Mutations in a minibinder against a bacterial Ig-like domain-containing protein

The target is a bacterial Ig-like domain-containing protein from Bacillota, with the sequence: MKKRGFVLLAILTLLLTGCGNDDTTVFDKVNTIDGVTLTLKEDTLKASKATFVLKNDSDRDVEFDPAEYHLETKKGDVWKENIGTRVSQWKRDETETLPAGESLETTVEWKGLCGTIGKGEHRIILIVDEQPIACEFEKD

The starting design is a minibinder of 72 residues: HESPAQRRRRQRAARALLHELIDKAKRSDGDDAAIYLNNILELMQYMDEVTEEERREVEEVKVKVAISEANQ

Predicted structure:
């Protein structure tokens, strides 16, 4: 079973508990690939979008879907996933390769699925080789 | 590749999320309701079946959003 099946199974877990309002993150641990990082270009951050750099400093090529992201907001000491990105996990079409030693800039425009974000702590998660790579950031 | 049992579980999950989105859209003002409507319409593309009652509720959300947009 692919690791993406485990991520999608978390949606089923929410159903098994009978709690449709439980938006607690399904990502138990993030940044699980040594050498693969996601960073924010700070001067690009808006309430509706931001630009990130995905860097592959590992010794192998990695695969990611450029259309898949997860937007989460910290409430108290718990990460909560925006309902809009809970929907996008059903998109499973295309992956791209990020070769060893390369970086990619990607602009994530979340307004259409998530609306604007408010003041607080947020993170964007990309799925790389079926593992969650996260960038935390603060919005004023 | 997905087994029939896995597909049934995913379809139940999608339906539960559809109902959550409809409820949120109904409780929201027009701007937020439009965002939830976008989520609803996208999710429905991945559902094997949508019931007549579900379609009727989605149409109610569409009308709410259309009224809100007309007032802008």
């Amino acid at each position: 079973m692919k690791k993406r099946g485990f991520v999608l199974l978390a949606i089923l877990t929410l159903l098994l508990t009978g709690c449709g309002n439980d938006d607690t993150t399904v990502f138990d641990k993030v940044n699980t690939i040594d050498g693969v990082t996601l960073t924010l270009k700070e001067d690009t951050l808006k309430a509706s979008k931001a630009t990130f750099v995905l860097k592959n400093d590992s010794d192998r090529d990695v695969e990611f879907d450029p259309a898949e992201y997860h937007l989460e907001t910290k409430k108290g000491d718990v990460w909560k996933e925006n309902i809009g990105t809970r929907v996008s996990q059903w998109k499973r079409d295309e992956t791209e390769t990020l070769p060893a030693g390369e970086s990619l800039e990607t602009t994530v425009e979340w307004k259409g699925l998530c609306g604007t974000i408010g003041k607080g702590e947020h993170r964007i998660i990309l799925i790389v080789d079926e593992q969650p790579i996260a960038c935390e950031f603060e919005k004023d | 590749h997905e087994s029939p049992a896995q597909r049934r579980r995913r379809q139940r999950a999608a339906r539960a999320l559809l109902h959550e989105l409809i409820d949120k859209a109904k409780r929201s003002d027009g701007d937020d309701a439009a965002i939830y409507l976008n989520n609803i319409l996208e999710l429905m593309q991945y559902m094997d079946e949508v019931t007549e009652e579900e379609r009727r509720e989605v149409e109610e959300v569409k009308v709410k959003v259309a009224i809100s947009e007309a007032n802008q």

The structures and binding effects described here, however plausible, are computed predictions and not measurements.

The paired mutations Ala16→Val and Asp32→Pro in the binder are predicted to strengthen binding greatly relative to the starting design. Neither position 16, in the first helix, nor position 32, in the second, makes a steady contact with the target before or after. The binder nevertheless shifts its pose, and its Lys24 gains a salt bridge to target Asp23. The benefit is presumably indirect, perhaps through the shape or rigidity of the helices, and cannot be assigned to either mutation alone. This mutant becomes the running best.

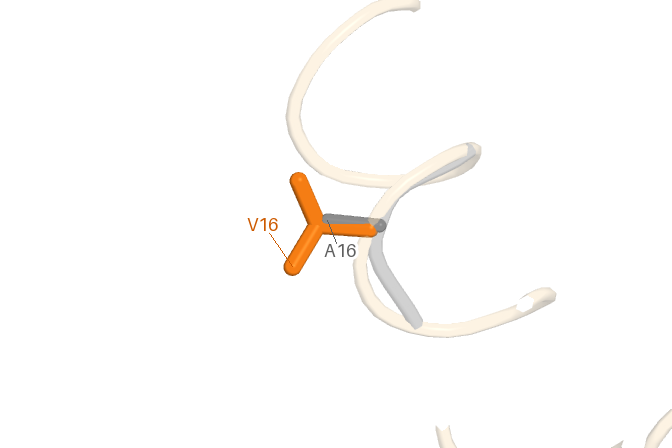
Ala16→Val, with the old binder laid onto the new pose, the old side chain in gray and the new in orange; target residues, blue in the close-ups, are here too distant to be drawn. Throughout, dashed lines are the polar contacts of just the one model drawn; the description keeps to bonds found in a majority of the models.

Introducing Ala13→Ile into the binder sharply lowers its predicted affinity. Ala13, in the first helix, rests against target Trp90. Isoleucine does too, but binder Arg10 loses its backbone hydrogen bond to Trp90, and binder Lys24 its salt bridge to target Asp23. The branched side chain probably needs more room than this close approach allows, and alanine is kept.

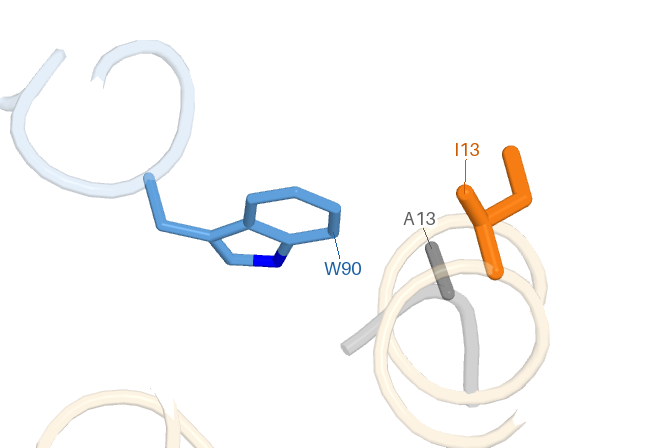
Ala13→Ile beside target Trp90.

The Asn39→Phe mutant is expected to be a far weaker binder than the running best. Asn39, in the second helix, only grazes target Gly84, Val87, Gly112 and Leu113 at this stage, yet with phenylalanine the binder can no longer be placed reliably on the target. Light contact need not imply free space, and a rigid ring may simply not fit so near the target backbone. The mutation is discarded.

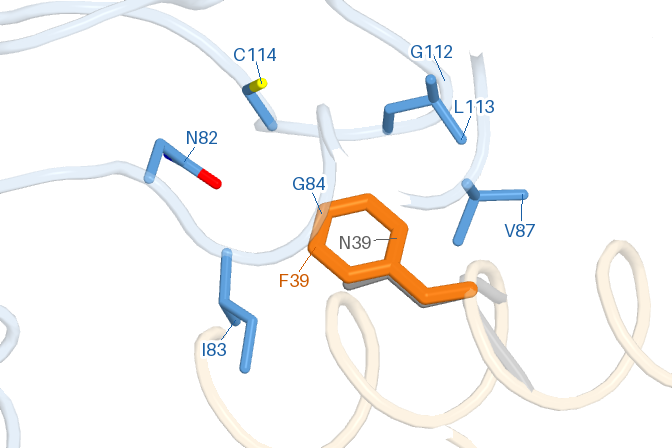
Asn39→Phe laid onto the earlier design's pose, among target residues including Gly84, Val87, Gly112 and Leu113.

The combined mutations Ala14→Trp and Glu42→Ile in the binder greatly weaken modelled binding. In the first helix, Ala14 lies against target Trp90, whereas tryptophan merely brushes target Gln89. In the second, isoleucine retains the contact of Glu42 with target Val87 but cannot form its salt bridge to target Lys91. The pose shifts, and although binder Tyr46 reaches Gln89, binder Arg10, Ala13 and Leu17 all lose their hold on Trp90. Crowding at position 14, the missing charge at 42, or both could be responsible. Neither mutation is kept.

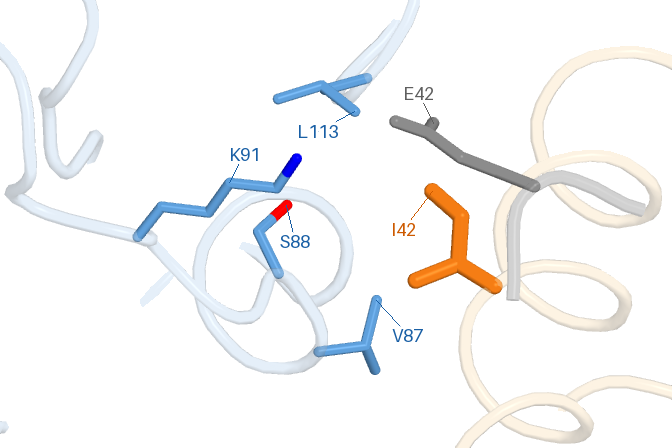
Glu42→Ile with target Val87, Ser88, Lys91 and Leu113.

Introducing Glu42→Arg into the binder lowers its computed affinity by a large margin. Where glutamate leans on target Val87 and pairs with target Lys91, the arginine mutant yields no dependable model of the complex. A likely cause is that reversing the charge turns attraction to the lysine into repulsion. Glu42 stays.

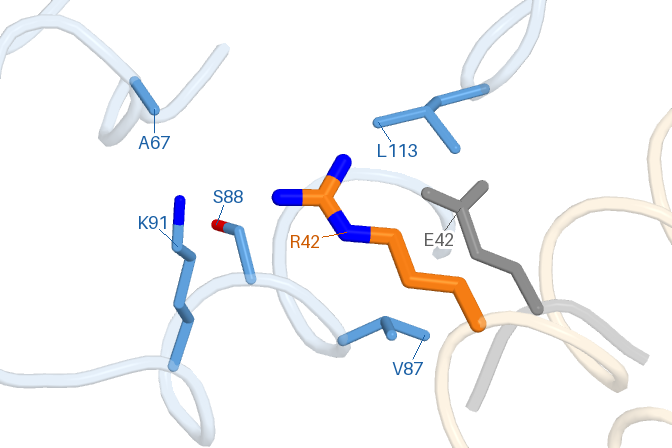
Glu42→Arg with target Ala67, Val87, Ser88, Lys91 and Leu113.

The mutant carrying Arg10→Val and Ala14→Ile is predicted to bind far more weakly than the running best. Both original residues engage target Trp90 from the first helix, Arg10 through a backbone hydrogen bond and Ala14 through nonpolar contact. The mutant's position on the target is too uncertain for new contacts to be described. Both replacements are β-branched, which tends to disfavor a helix, and isoleucine may also crowd Trp90, but their effects cannot be separated. The pair is set aside.

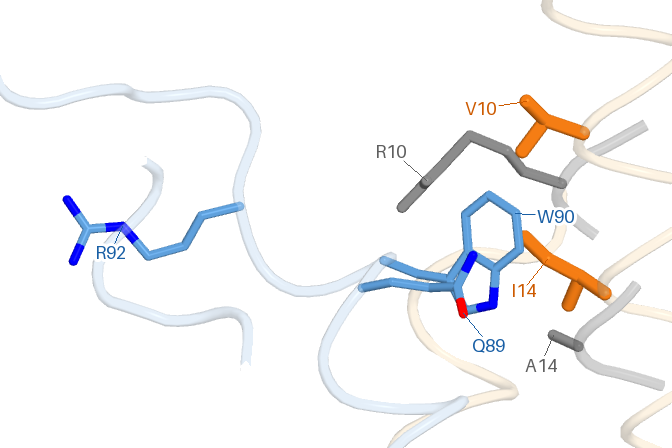
Arg10→Val and Ala14→Ile near target Gln89, Trp90 and Arg92.

The single mutation Lys24→His in the binder strengthens predicted binding. Lys24, in the first helix, forms a salt bridge with target Asp23 and lies along target Ile83. Histidine keeps the Ile83 contact and meets Asp23 with a hydrogen bond instead, while binder Leu21 and Tyr36 draw away from Ile83. The contacts alone do not explain the gain, although a compact ring may serve this partly polar, partly nonpolar site with less loss of freedom than a flexible lysine. His24 joins the running best.

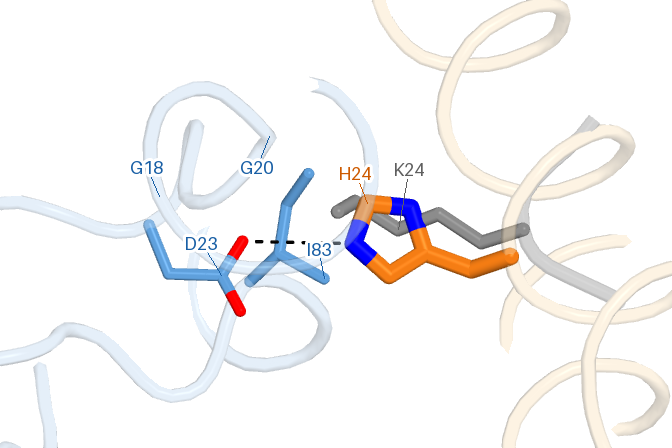
Lys24→His with target Gly18, Gly20, Asp23 and Ile83.

Introducing Glu42→Tyr into the binder greatly reduces its expected affinity. Tyrosine preserves the contact with target Val87 and adds target Leu113, but gives up the salt bridge to target Lys91. Binder Leu21 and Tyr36 return to target Ile83, and binder Asn39 meets Val87. However, binder His24 parts from target Asp23 and Ile83, and binder Leu43 from Val87. The added nonpolar contact apparently cannot repay the lost charge pair and the disturbance elsewhere, so the running best stands.

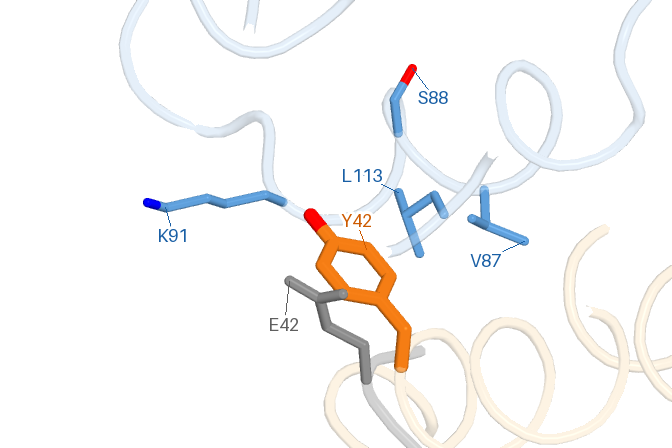
Glu42→Tyr beside target Val87, Ser88, Lys91 and Leu113.

The mutant with Leu21→Phe and Ile35→Gln is modelled as a weaker binder than the running best. In the first helix, phenylalanine settles against target Ile83, Gly84 and Val87, which leucine only skims. In the second, glutamine keeps the contact of Ile35 with target Cys114 and adds hydrogen bonds to the backbone of target Gly112, Leu113 and Gly115. Binder Glu42 also reaches Leu113. Against these gains, binder Leu17 loses Val87 and binder His24 loses target Asp23 and Ile83. Richer local contacts thus seem to come at the expense of others, though which mutation does the harm is unresolved. Both are dropped.

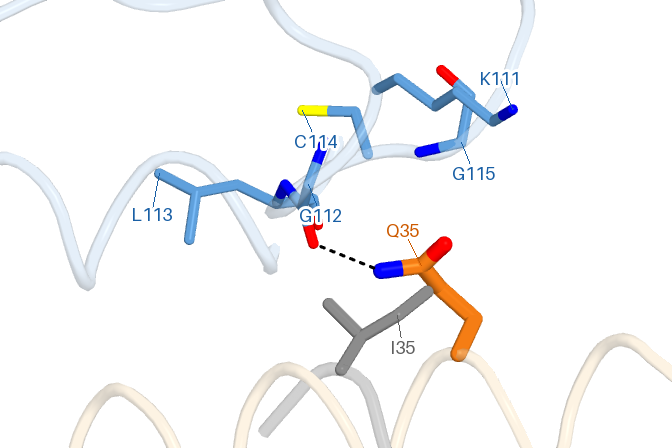
Ile35→Gln along the target segment from Lys111 to Gly115.

The conservative mutation Asn39→Gln in the binder is computed to weaken binding severely. In the present running best, Asn39 sits against target Gly84 and Leu113 and hydrogen-bonds to the Leu113 backbone. Glutamine keeps all of this and adds target Val87, while binder Arg10 and Leu21 gain contact with target Trp90 and Ile83, respectively. Binder His24, however, again leaves target Asp23 and Ile83. The extra methylene may preserve the hydrogen bond only by disturbing the fit elsewhere. Asparagine is retained.

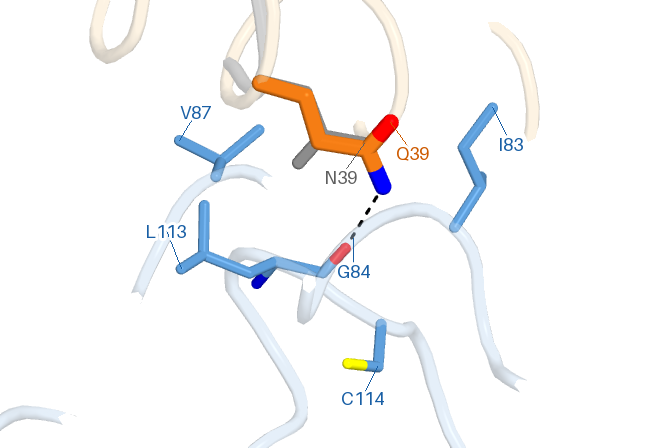
Asn39→Gln, with the old binder laid onto the new pose, near target Ile83, Gly84, Val87, Leu113 and Cys114.

Introducing Ala14→Tyr and Leu17→Trp into the binder causes a large fall in predicted affinity. Ala14 faces target Trp90, and Leu17, a turn further along the first helix, nestles among target Ile83, Arg86, Val87 and Trp90. With both made aromatic, no convincing bound arrangement emerges. The rings probably overfill a closely fitted surface, though either might suffice alone, and neither is carried forward.

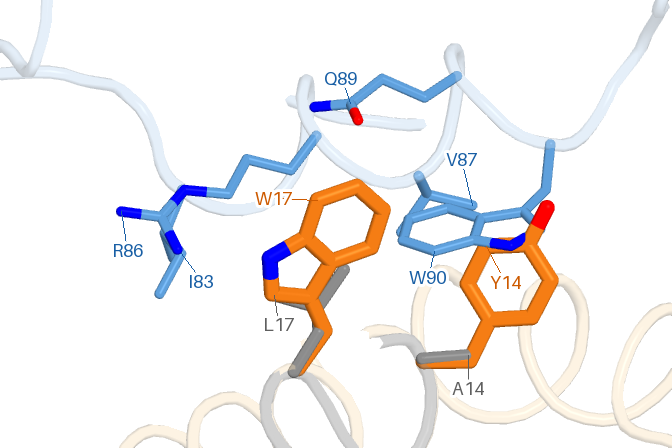
Leu17→Trp and Ala14→Tyr laid onto the earlier design's pose, with target Ile83, Arg86, Val87, Gln89 and Trp90.

The mutant combining Ala14→Leu and Glu20→Asp is expected to bind much more weakly than the running best. Leucine still touches target Trp90, but binder Leu17 and Leu43 lose that residue, as though displaced. At position 20, also in the first helix, the shorter aspartate keeps the salt bridge to target Arg86 but no longer reaches target Ile83. New contacts from binder Arg10 to Trp90 and from binder Leu21 to Ile83 do not appear to compensate. Either mutation may contribute, and the running best is unchanged.

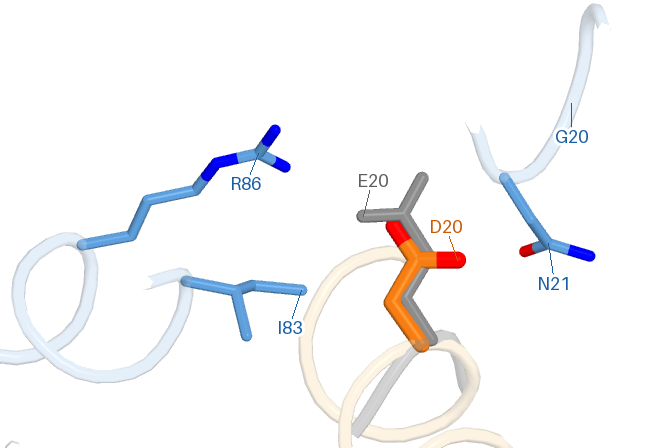
Glu20→Asp with target Gly20, Asn21, Ile83 and Arg86.

The point mutation Asn39→Met in the binder greatly weakens modelled binding. Methionine keeps contact with target Gly84 and Leu113 and adds target Ile83, but cannot supply the hydrogen bond to the Leu113 backbone. In the shifted pose, binder Leu21 meets Ile83 and binder Glu42 meets Leu113, while binder Leu17 loses target Val87 and binder His24 loses target Asp23 and Ile83. Together with phenylalanine and glutamine, this suggests that the site needs a side chain both short and polar. Asn39 remains.

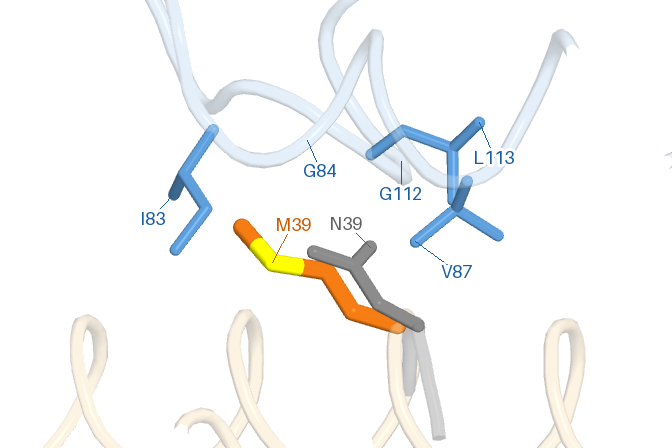
Asn39→Met among target Ile83, Gly84, Val87, Gly112 and Leu113.

Introducing Ala14→Asp into the binder steeply lowers its computed affinity. The methyl group that rests on target Trp90 gives way to a larger, charged side chain, and the binder finds no well-defined position. Burying a carboxylate against an aromatic ring would cost hydration without supplying a partner charge. This mutant isolates position 14, and a need for a small nonpolar residue there would also fit the tryptophan, isoleucine, tyrosine and leucine double mutants. Alanine is kept.

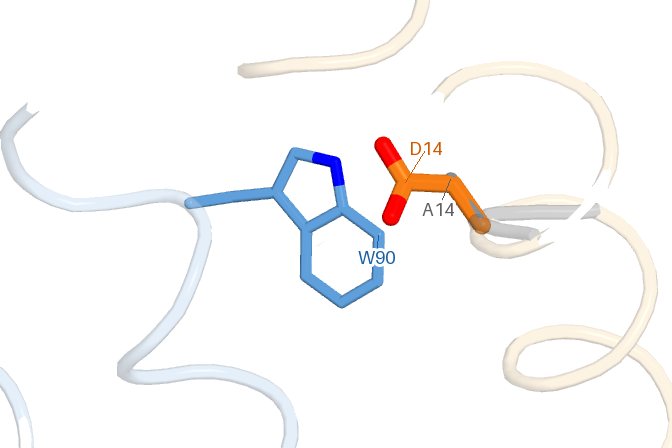
Ala14→Asp laid onto the earlier design's pose, beside target Trp90.

The Leu17→Glu mutant is predicted to be a far weaker binder than the running best. Of the contacts that leucine makes with target Ile83, Arg86, Val87 and Trp90, glutamate keeps only Arg86, and forms no salt bridge with it. Binder Arg10 gains contact with Trp90, while binder His24 loses its hydrogen bond to target Asp23. Despite the nearby arginine, the site appears essentially hydrophobic, and Leu17 stays.

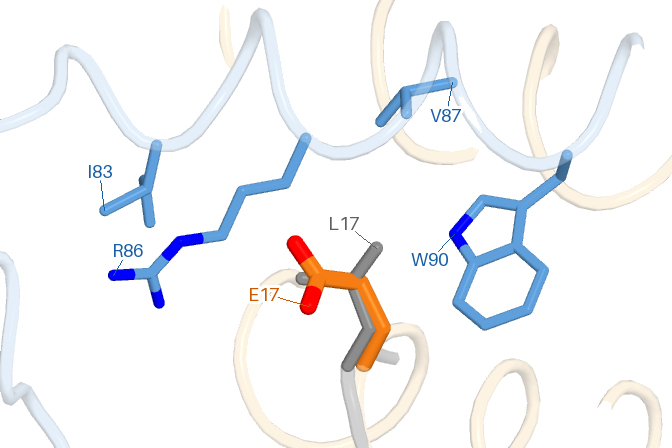
Leu17→Glu with target Ile83, Arg86, Val87 and Trp90.

The charge-removing mutation Glu20→Gln in the binder strengthens predicted binding. Glutamine keeps the contact with target Ile83, exchanges the salt bridge to target Arg86 for a hydrogen bond, and comes to lie against target Asp22. Binder His24 moves its hydrogen bond from target Asp23 to Asp22, binder Tyr36 regains Ile83, and binder Asn38 loses a hydrogen bond to the backbone of target Gly112. A neutral amide can plausibly engage Arg86 without repelling the neighboring aspartates, while keeping the reach that the shorter Asp20 lacks. Gln20 is adopted.

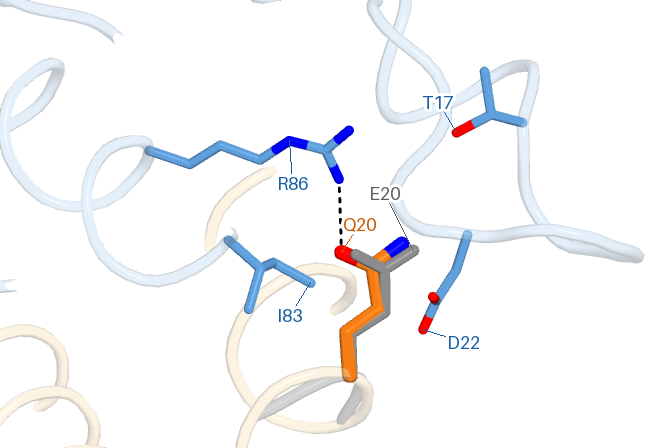
Glu20→Gln, with the old binder laid onto the new pose, near target Thr17, Asp22, Ile83 and Arg86.

The best design overall carries Ala16→Val, Glu20→Gln, Lys24→His and Asp32→Pro. It is predicted to bind far more strongly than the starting design, through a confidently modelled interface, and has the sequence: HESPAQRRRRQRAARVLLHQLIDHAKRSDGDPAAIYLNNILELMQYMDEVTEEERREVEEVKVKVAISEANQ

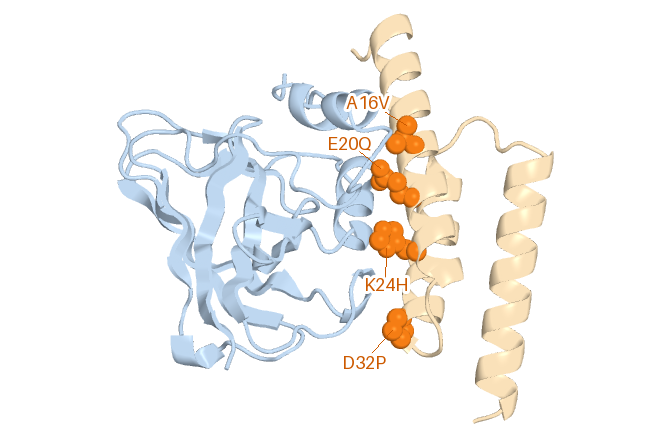
The whole final complex, with the target in pale blue, the binder in pale orange and the side chains that differ from the start as orange spheres.

The predictions favor a binder that fits closely over target Ile83, Val87 and Trp90. On the binder's first helix, this means leucine at 17, which spans that patch, and small alanines at 13 and 14 against Trp90. Binder Arg10, Arg12 and Ala13 extend the interface to target Val7, Leu15 and Leu14, respectively. From the second helix, Tyr36, Leu43 and Tyr46 help cover the patch and Ile35 meets target Cys114, although none of these is varied alone.

Around this core, the predictions favor polar binder residues of the appropriate length: asparagine at 39 for the backbone of target Leu113, glutamate at 42 for target Lys91, neutral glutamine at 20 between target Arg86 and Asp22, and histidine at 24 beside target Asp22 and Ile83. The pair Val16 and Pro32 is also favored, despite lying outside the contact surface. The changes to avoid are added bulk facing Trp90, negative charge at 14 or 17, longer side chains at 39, and loss of the acid at 42. New contacts are no guarantee of better predicted binding, particularly when they unseat existing ones.